# Side-chain replacements in a minibinder against a PRC-barrel protein

The target is a PRC-barrel domain-containing protein from Bacillota.

Target sequence: MKYTDICGRQVINVMDGSMIGLVNDVEFDPCTYVIHSIFVHPTQPIVKKLFPWFFPCDEIEIPTQEIENISGDVILVKFRC

Starting binder sequence: SAPMRFHRAMQLRVISMVAQAESLEDILAVAIDMYERYARYIRENPSDSPDMRMHRRIRRNAAKEILKLRAAIRANN

Computed backbone of the complex, before any changes:
């Protein structure tokens, strides 16, 4: 699977089916070459309007541990608070 | 870091909750949830690190937002 195959994919929260955003980057450890995070651009501009102090960046980092599945055109995440 | 993992999880939670919100009351519930979860995390992790200072700012901003939302709801009713 190429990096360009992941970019632009929808990220969906399996807990409620909500659309988090689209993948726009990944981060990997240069020592191990393991990807440890994806970066998602939220598709809902209203969250930044409602809580600008909580979303100062245009990207949200999602650790790969929160990825449930990469299937078809979507990435499924399941996050625990 | 653990404080940053908590913060990232909260950002995803808030995005999900806002996606489900249909009213100002629902947005108020989001702000209250943010306040309560950060307040609990701060109580359990009282260190004075840059990450924890950010958490305290978020708690403070959530409290301010609760007041603004309550006022907006009252004005619409």
């Amino acid at each position: 699977m190429k990096y360009t195959d992941i970019c632009g994919r929808q990220v969906i929260n399996v807990m409620d089916g909500s659309m988090i955003g689209l993948v726009n980057d990944v981060e990997f450890d240069p020592c191990t070459y393991v990807i440890h995070s994806i970066f998602v651009h939220p598709t809902q501009p209203i969250v930044k309007k409602l809580f600008p102090w909580f979303f100062p960046c245009d990207e949200i980092e999602i650790p790969t541990q929160e990825i449930e599945n990469i299937s078809g055109d979507v990435i499924l995440v399941k996050f625990r608070c | 870091s653990a404080p940053m993992r908590f913060h990232r999880a909260m950002q995803l939670r808030v995005i999900s909750m806002v996606a489900q919100a249909e009213s100002l009351e629902d947005i108020l519930a989001v702000a209250i949830d943010m306040y309560e979860r950060y307040a609990r995390y701060i109580r359990e992790n009282p260190s004075d690190s840059p990450d924890m200072r950010m958490h305290r700012r978020i708690r403070r901003n959530a409290a301010k937002e609760i007041l603004k939302l309550r006022a907006a709801i009252r004005a619409n009713n």

All structures and outcomes here come from computed predictions, not from measurements.

## 1. N61D

The entry for N61D lists its predicted effect on binding as roughly null. Asparagine and aspartate at this helix 3 position both rest against target W53, so the added charge leaves the contact as it was. The starting design remains the running best.

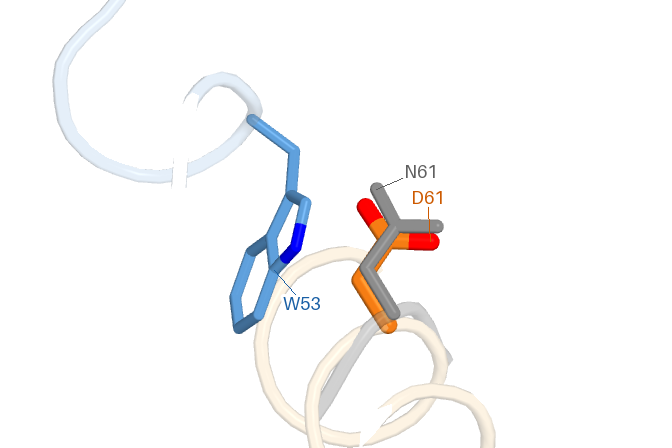
Binder replacement N61D beside target W53, with the old side chain in gray, the new one in orange and the target in blue. Here and below, any dashes link polar atoms that lie close in one sampled model; some don't hold up in repeat predictions, and the text doesn't count them.

## 2. A19S+A62R

The A19S+A62R mutant is dropped, as it is predicted to bind worse. Binder A19 in helix 1 only grazes target S18 and Q44, and binder A62 in helix 3 just reaches target W53. The mutant cannot be placed reliably on the target. A hydroxyl or a long charged chain may fit poorly at these margins, but the two effects cannot be separated.

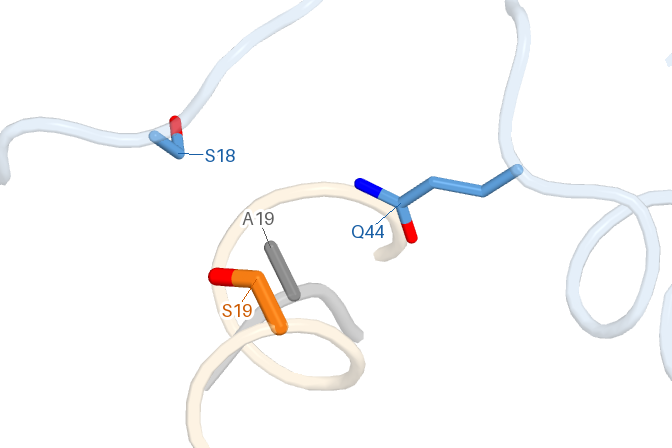
Binder replacement A19S with target S18 and Q44.

## 3. I15A+S16R

I15A+S16R is predicted to be a far worse binder than the running best. In helix 1, I15 lies against the hydrophobic target residues I20, F55 and I60, while binder S16 hydrogen-bonds to target N13 and S18. The mutant has no dependable bound structure. Alanine plausibly leaves a cavity, and arginine may overfill a site suited to a small hydroxyl.

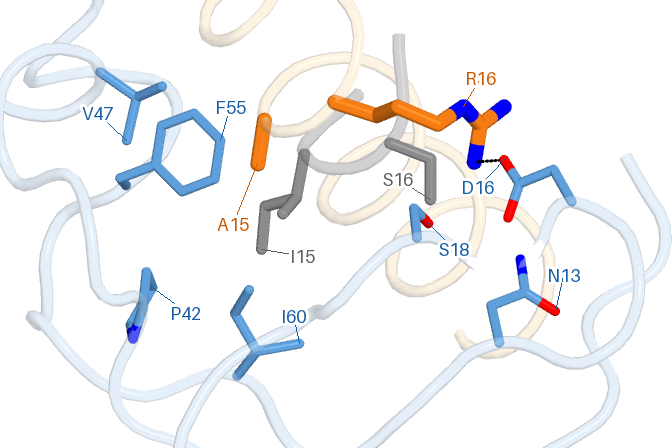
Binder replacements I15A+S16R with target N13, D16, S18, P42, V47, F55 and I60.

## 4. V14Y

The change is V14Y, and the computed verdict is destabilizing for binding. Valine in helix 1 sits among target F51, F54 and F55, whereas tyrosine keeps only F54. Nearby, binder S16 trades target N13 for D16 and binder V18 gains target I46, but binder R13 and I15 lose target C81 and I20, respectively. The phenol ring is probably too large for this aromatic cluster.

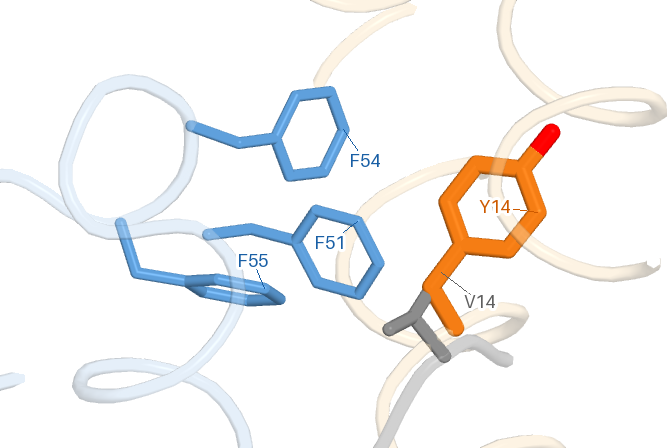
Binder replacement V14Y with target F51, F54 and F55.

## 5. Q11W

With Q11W in place, the target is predicted to be engaged less well than by the running best. Q11 in helix 1 hydrogen-bonds to the backbone of target F54 and lies against target F54, F55 and I60. Where the tryptophan would sit is uncertain, but its rigid ring seems unlikely to reproduce both the reach and the hydrogen bond of a slender amide.

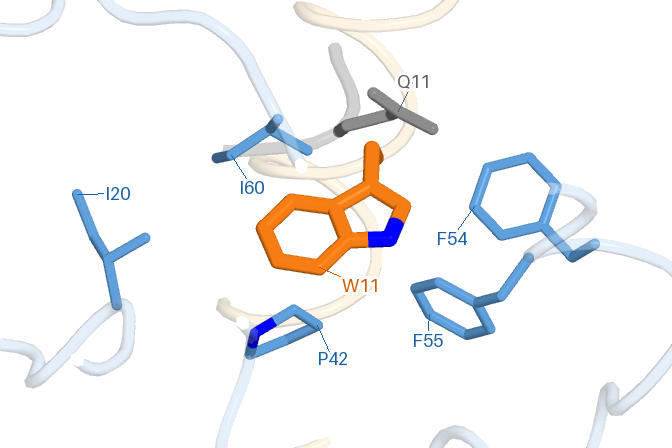
Binder replacement Q11W with target I20, P42, F54, F55 and I60.

## 6. Y38R

The model says Y38R leaves the interface about as strong as before, and it is not carried forward. Tyrosine in helix 2 leans on target F54, which arginine only brushes. Binder H7 and R8 gain hydrogen bonds to the target backbone, while binder L12, I15 and E65 each give up some packing. These shifts may cancel, and the ring appears dispensable.

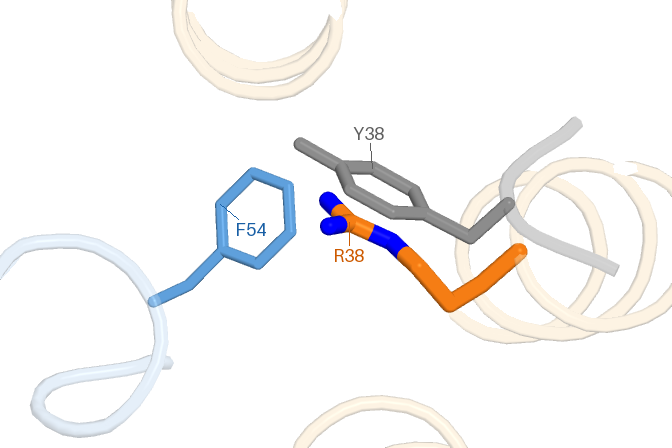
Binder replacement Y38R with target F54.

## 7. I15A+Q20N

The predicted effect of I15A+Q20N on binding is entered as unfavorable. Helix 1 again loses the isoleucine that meets target I20, F55 and I60, while binder Q20 had only a glancing approach to target D16 and S18. No reliable complex emerges. Lost hydrophobic bulk is the likelier cause, although the pair does not isolate it.

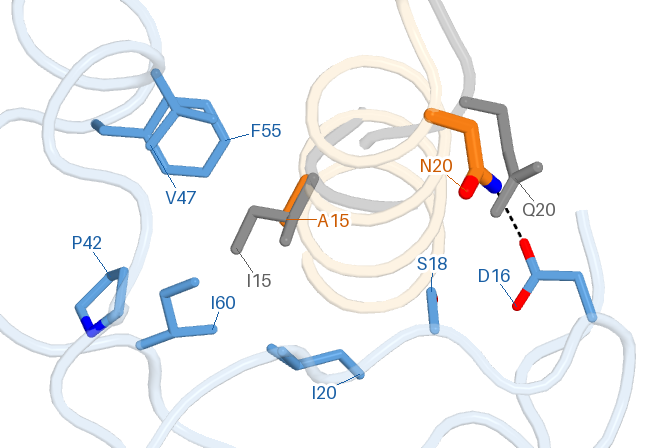
Binder replacements I15A+Q20N with target D16, S18, I20, P42, V47, F55 and I60.

## 8. I15A+A19E

I15A+A19E is a mutant to drop, with weaker binding expected. Besides shortening binder I15, it puts an acid one turn along helix 1, where alanine skirted target S18 and Q44. The new contacts are uncertain. Every mutant so far containing I15A falls behind, which suggests a need for the larger side chain, though each carries a second replacement.

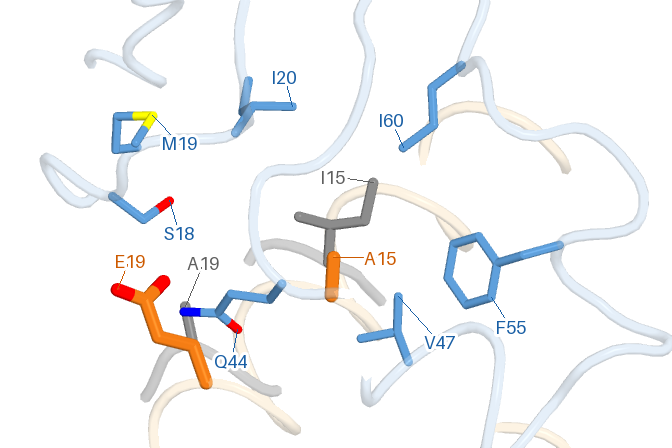
Binder replacements I15A+A19E with target S18, M19, I20, Q44, V47, F55 and I60.

## 9. Q11R+E65Q

Q11R+E65Q is modelled as a worse binder than the running best. In helix 1, arginine still touches target F54 and F55, but it loses target I60 and hydrogen-bonds to the target backbone at E59 instead of F54. In helix 3, Q65 keeps target F51 and W53 and adds a bond to the backbone of target L50. Taken with Q11W, this points to the loss of binder Q11, but E65Q could contribute.

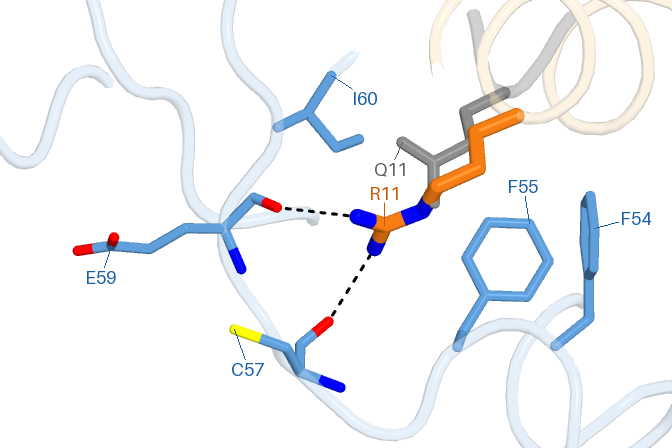
Binder replacement Q11R with target F54, F55, C57, E59 and I60.

## 10. Q20H+M34V

For Q20H+M34V, the computed verdict is about neutral for binding, so the running best stands. Histidine in helix 1 stays on the fringe of target D16 and S18, as glutamine did. In helix 2, methionine spans target F51, W53 and F54, while the shorter valine reaches only W53. Binder S16 exchanges target N13 and S18 for D16. New packing of binder L12 on target I20 and binder I27 on target F51 may offset the losses.

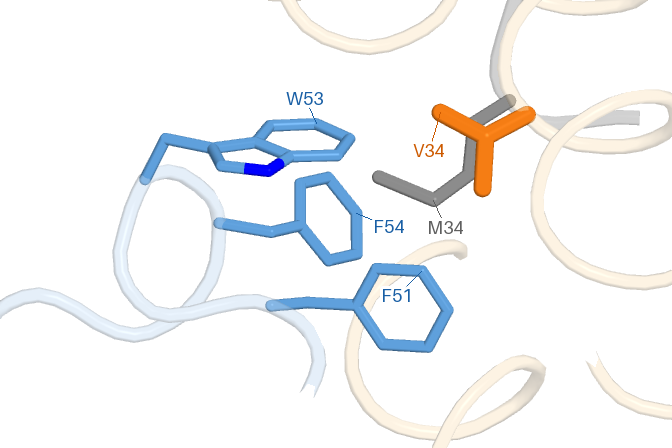
Binder replacement M34V with target F51, W53 and F54.

## 11. R8K+V18I

With R8K+V18I in place, predicted engagement of the target improves, and this mutant becomes the running best. Both replacements are conservative and lie in helix 1. Lysine preserves the packing and salt bridge with target E61 and also meets target P63. Isoleucine retains target V47 and L50 and, being one carbon larger, reaches target F51. Either extension could account for the gain.

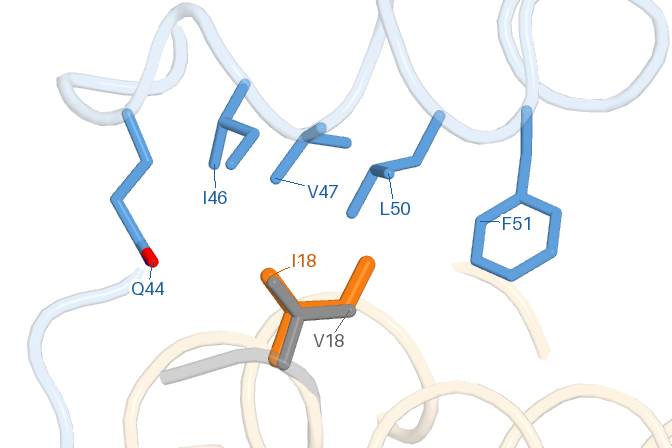
Binder replacement V18I with target Q44, I46, V47, L50 and F51.

## 12. R37N

The model says R37N greatly weakens the interface. In the running best, R37 of helix 2 hydrogen-bonds to the backbone of target C81, the last residue of the sequence shown. Asparagine makes no lasting target contact, presumably because it is too short. Binder A9, V14 and I18 also lose target C81, F51 and L50, respectively, suggesting that the arginine helps seat helix 1.

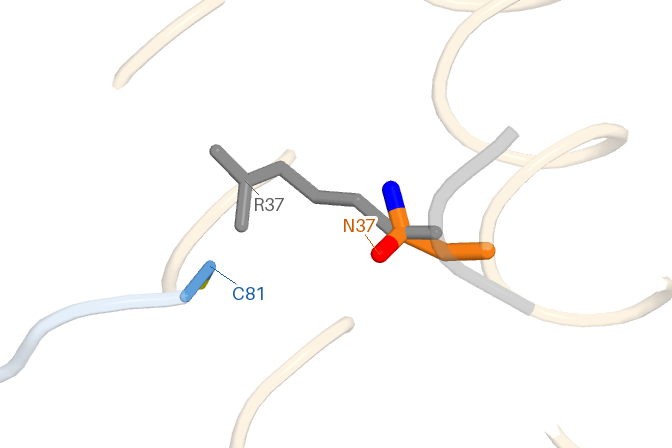
Binder replacement R37N with target C81.

## 13. S16N

The entry for S16N lists a strongly unfavorable predicted effect on binding. Serine in helix 1 hydrogen-bonds to target N13 and S18, and with asparagine the bound arrangement is unresolved. Since asparagine can also donate and accept hydrogen bonds, polarity alone appears insufficient. The site probably depends on the size and geometry of serine.

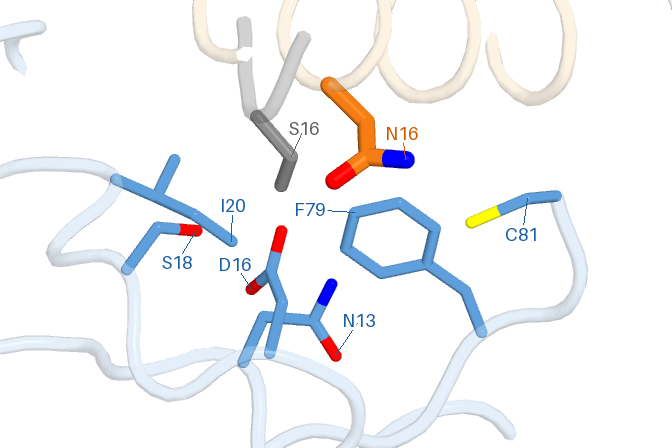
Binder replacement S16N with target N13, D16, S18, I20, F79 and C81.

## 14. M10I

The M10I mutant is dropped, with far worse binding predicted. Methionine in helix 1 touches target C81. Isoleucine keeps that contact and adds target F54, while binder I18 loses target L50. These small shifts do not explain so large a decline, though a branched side chain may fit less easily than flexible methionine.

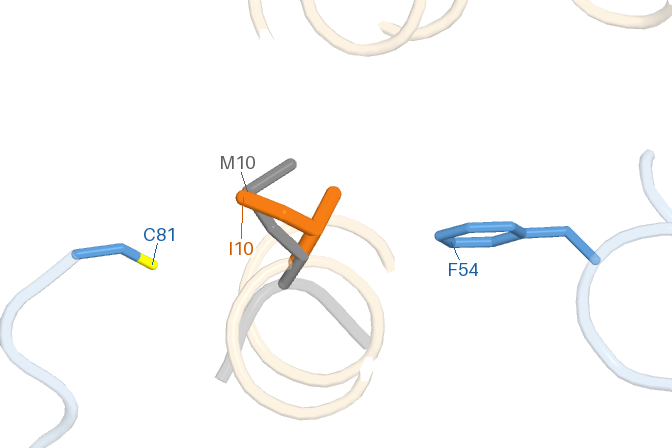
Binder replacement M10I with target F54 and C81.

## 15. N61D

N61D, now added to R8K+V18I, gives a better predicted binder than the running best and is carried forward. This helix 3 position rests on target W53 before and after, so the contacts do not explain the gain. The same replacement made little difference in mutant 1, which suggests that its value depends on the rest of the binder.

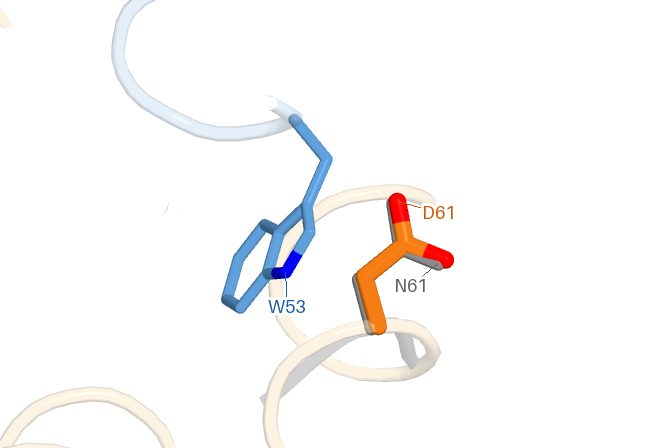
Binder replacement N61D with target W53.

## 16. S16M+A19L

The change is S16M+A19L, and the computed verdict is strongly destabilizing for binding. In helix 1, methionine lies against target N13 and F79 but forfeits serine's hydrogen bonds to target N13 and S18. Leucine touches target Q44 without the backbone hydrogen bond that binder A19 makes to it in the running best. Binder F6 and A9 also lose target C81, and binder K8 loses target P63. Nonpolar bulk seems a poor substitute for hydrogen bonds on this polar patch, though neither replacement is isolated.

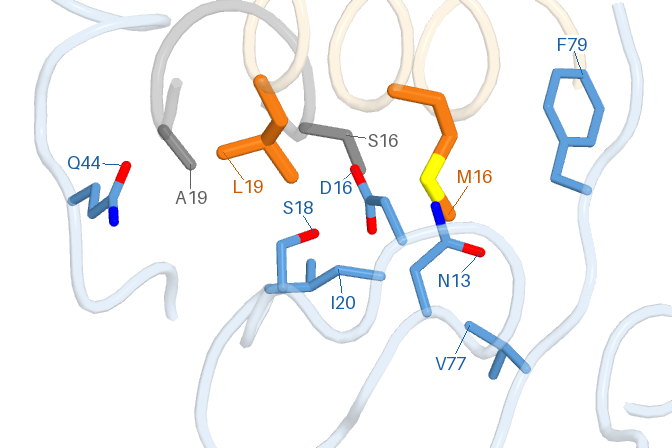
Binder replacements S16M+A19L with target N13, D16, S18, I20, Q44, V77 and F79.

## 17. R37M

With R37M in place, the target is predicted to be engaged far worse than by the running best. Methionine reaches from helix 2 to target C81, but its side chain cannot donate the hydrogen bond. Binder F6 and A9 lose target C81, and binder V14 loses target F51. Together with R37N, this implies that the position needs both length and a donor group, and perhaps the positive charge.

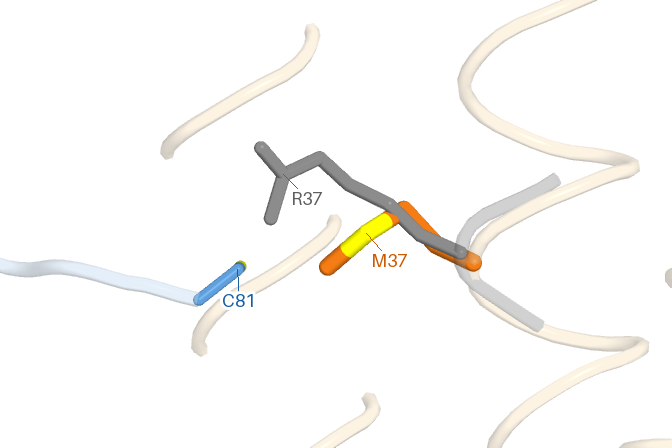
Binder replacement R37M with target C81.

## 18. A31R

The model says A31R weakens the interface severely. Alanine in helix 2 hardly reaches target F51, while arginine lies against it and hydrogen-bonds to the backbone of target L50. Binder A62 gains target W53, but binder F6 and A9 lose target C81, and binder I18 loses target L50. The long side chain may win its local contacts by displacing helix 1.

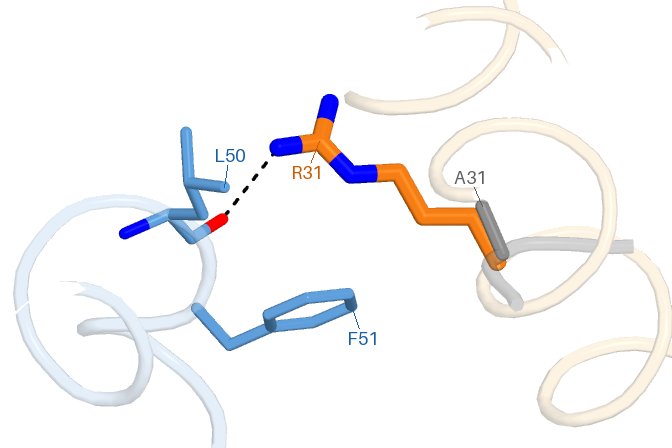
Binder replacement A31R with target L50 and F51.

## The resulting design

The overall best is mutant 15, which carries R8K+V18I+N61D. It is predicted to bind far better than the starting design, and its interface is modelled with confidence.

Final binder sequence: SAPMRFHKAMQLRVISMIAQAESLEDILAVAIDMYERYARYIRENPSDSPDMRMHRRIRRDAAKEILKLRAAIRANN

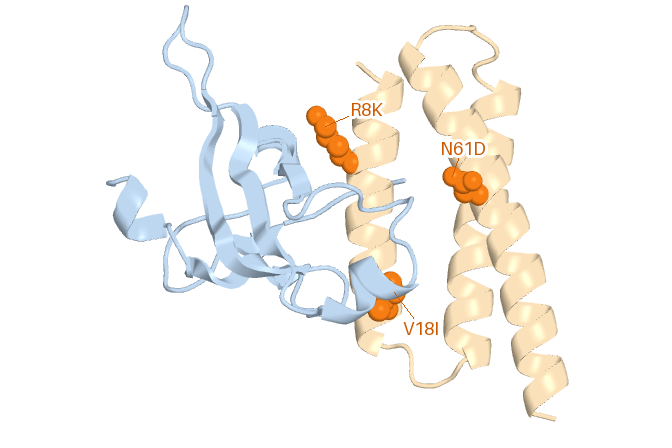
The whole final complex, with the target in pale blue, the binder in pale orange and the side chains of R8K+V18I+N61D as orange spheres.

## What this target wants from a binder

The predictions favor an interface carried by helix 1, with medium-sized aliphatic side chains on the target's hydrophobic surface. Binder V14 fits among target F51, F54 and F55, binder I15 covers target I20, P42, V47, F55 and I60, and binder I18 meets target V47, L50 and F51. Binder I18 is favored jointly with K8, which keeps a salt bridge to target E61.

Around this core, they favor specific polar groups: binder Q11 for the backbone of target F54, a small S16 for target N13 and S18, and a long R37 for the backbone of target C81. Methionine is preferred to isoleucine at binder position 10. Aspartate at binder position 61, beside target W53, helps once R8K+V18I is present. Binder positions 20, 34 and 38 appear more tolerant, at least in the starting design.

The predictions argue against large side chains at binder positions 14, 16 and 31, against giving up the hydrogen-bonding groups of binder Q11, S16 and R37, and probably against shortening binder I15. They favor modest replacements that preserve existing contacts over those that gain a new contact at the expense of helix 1.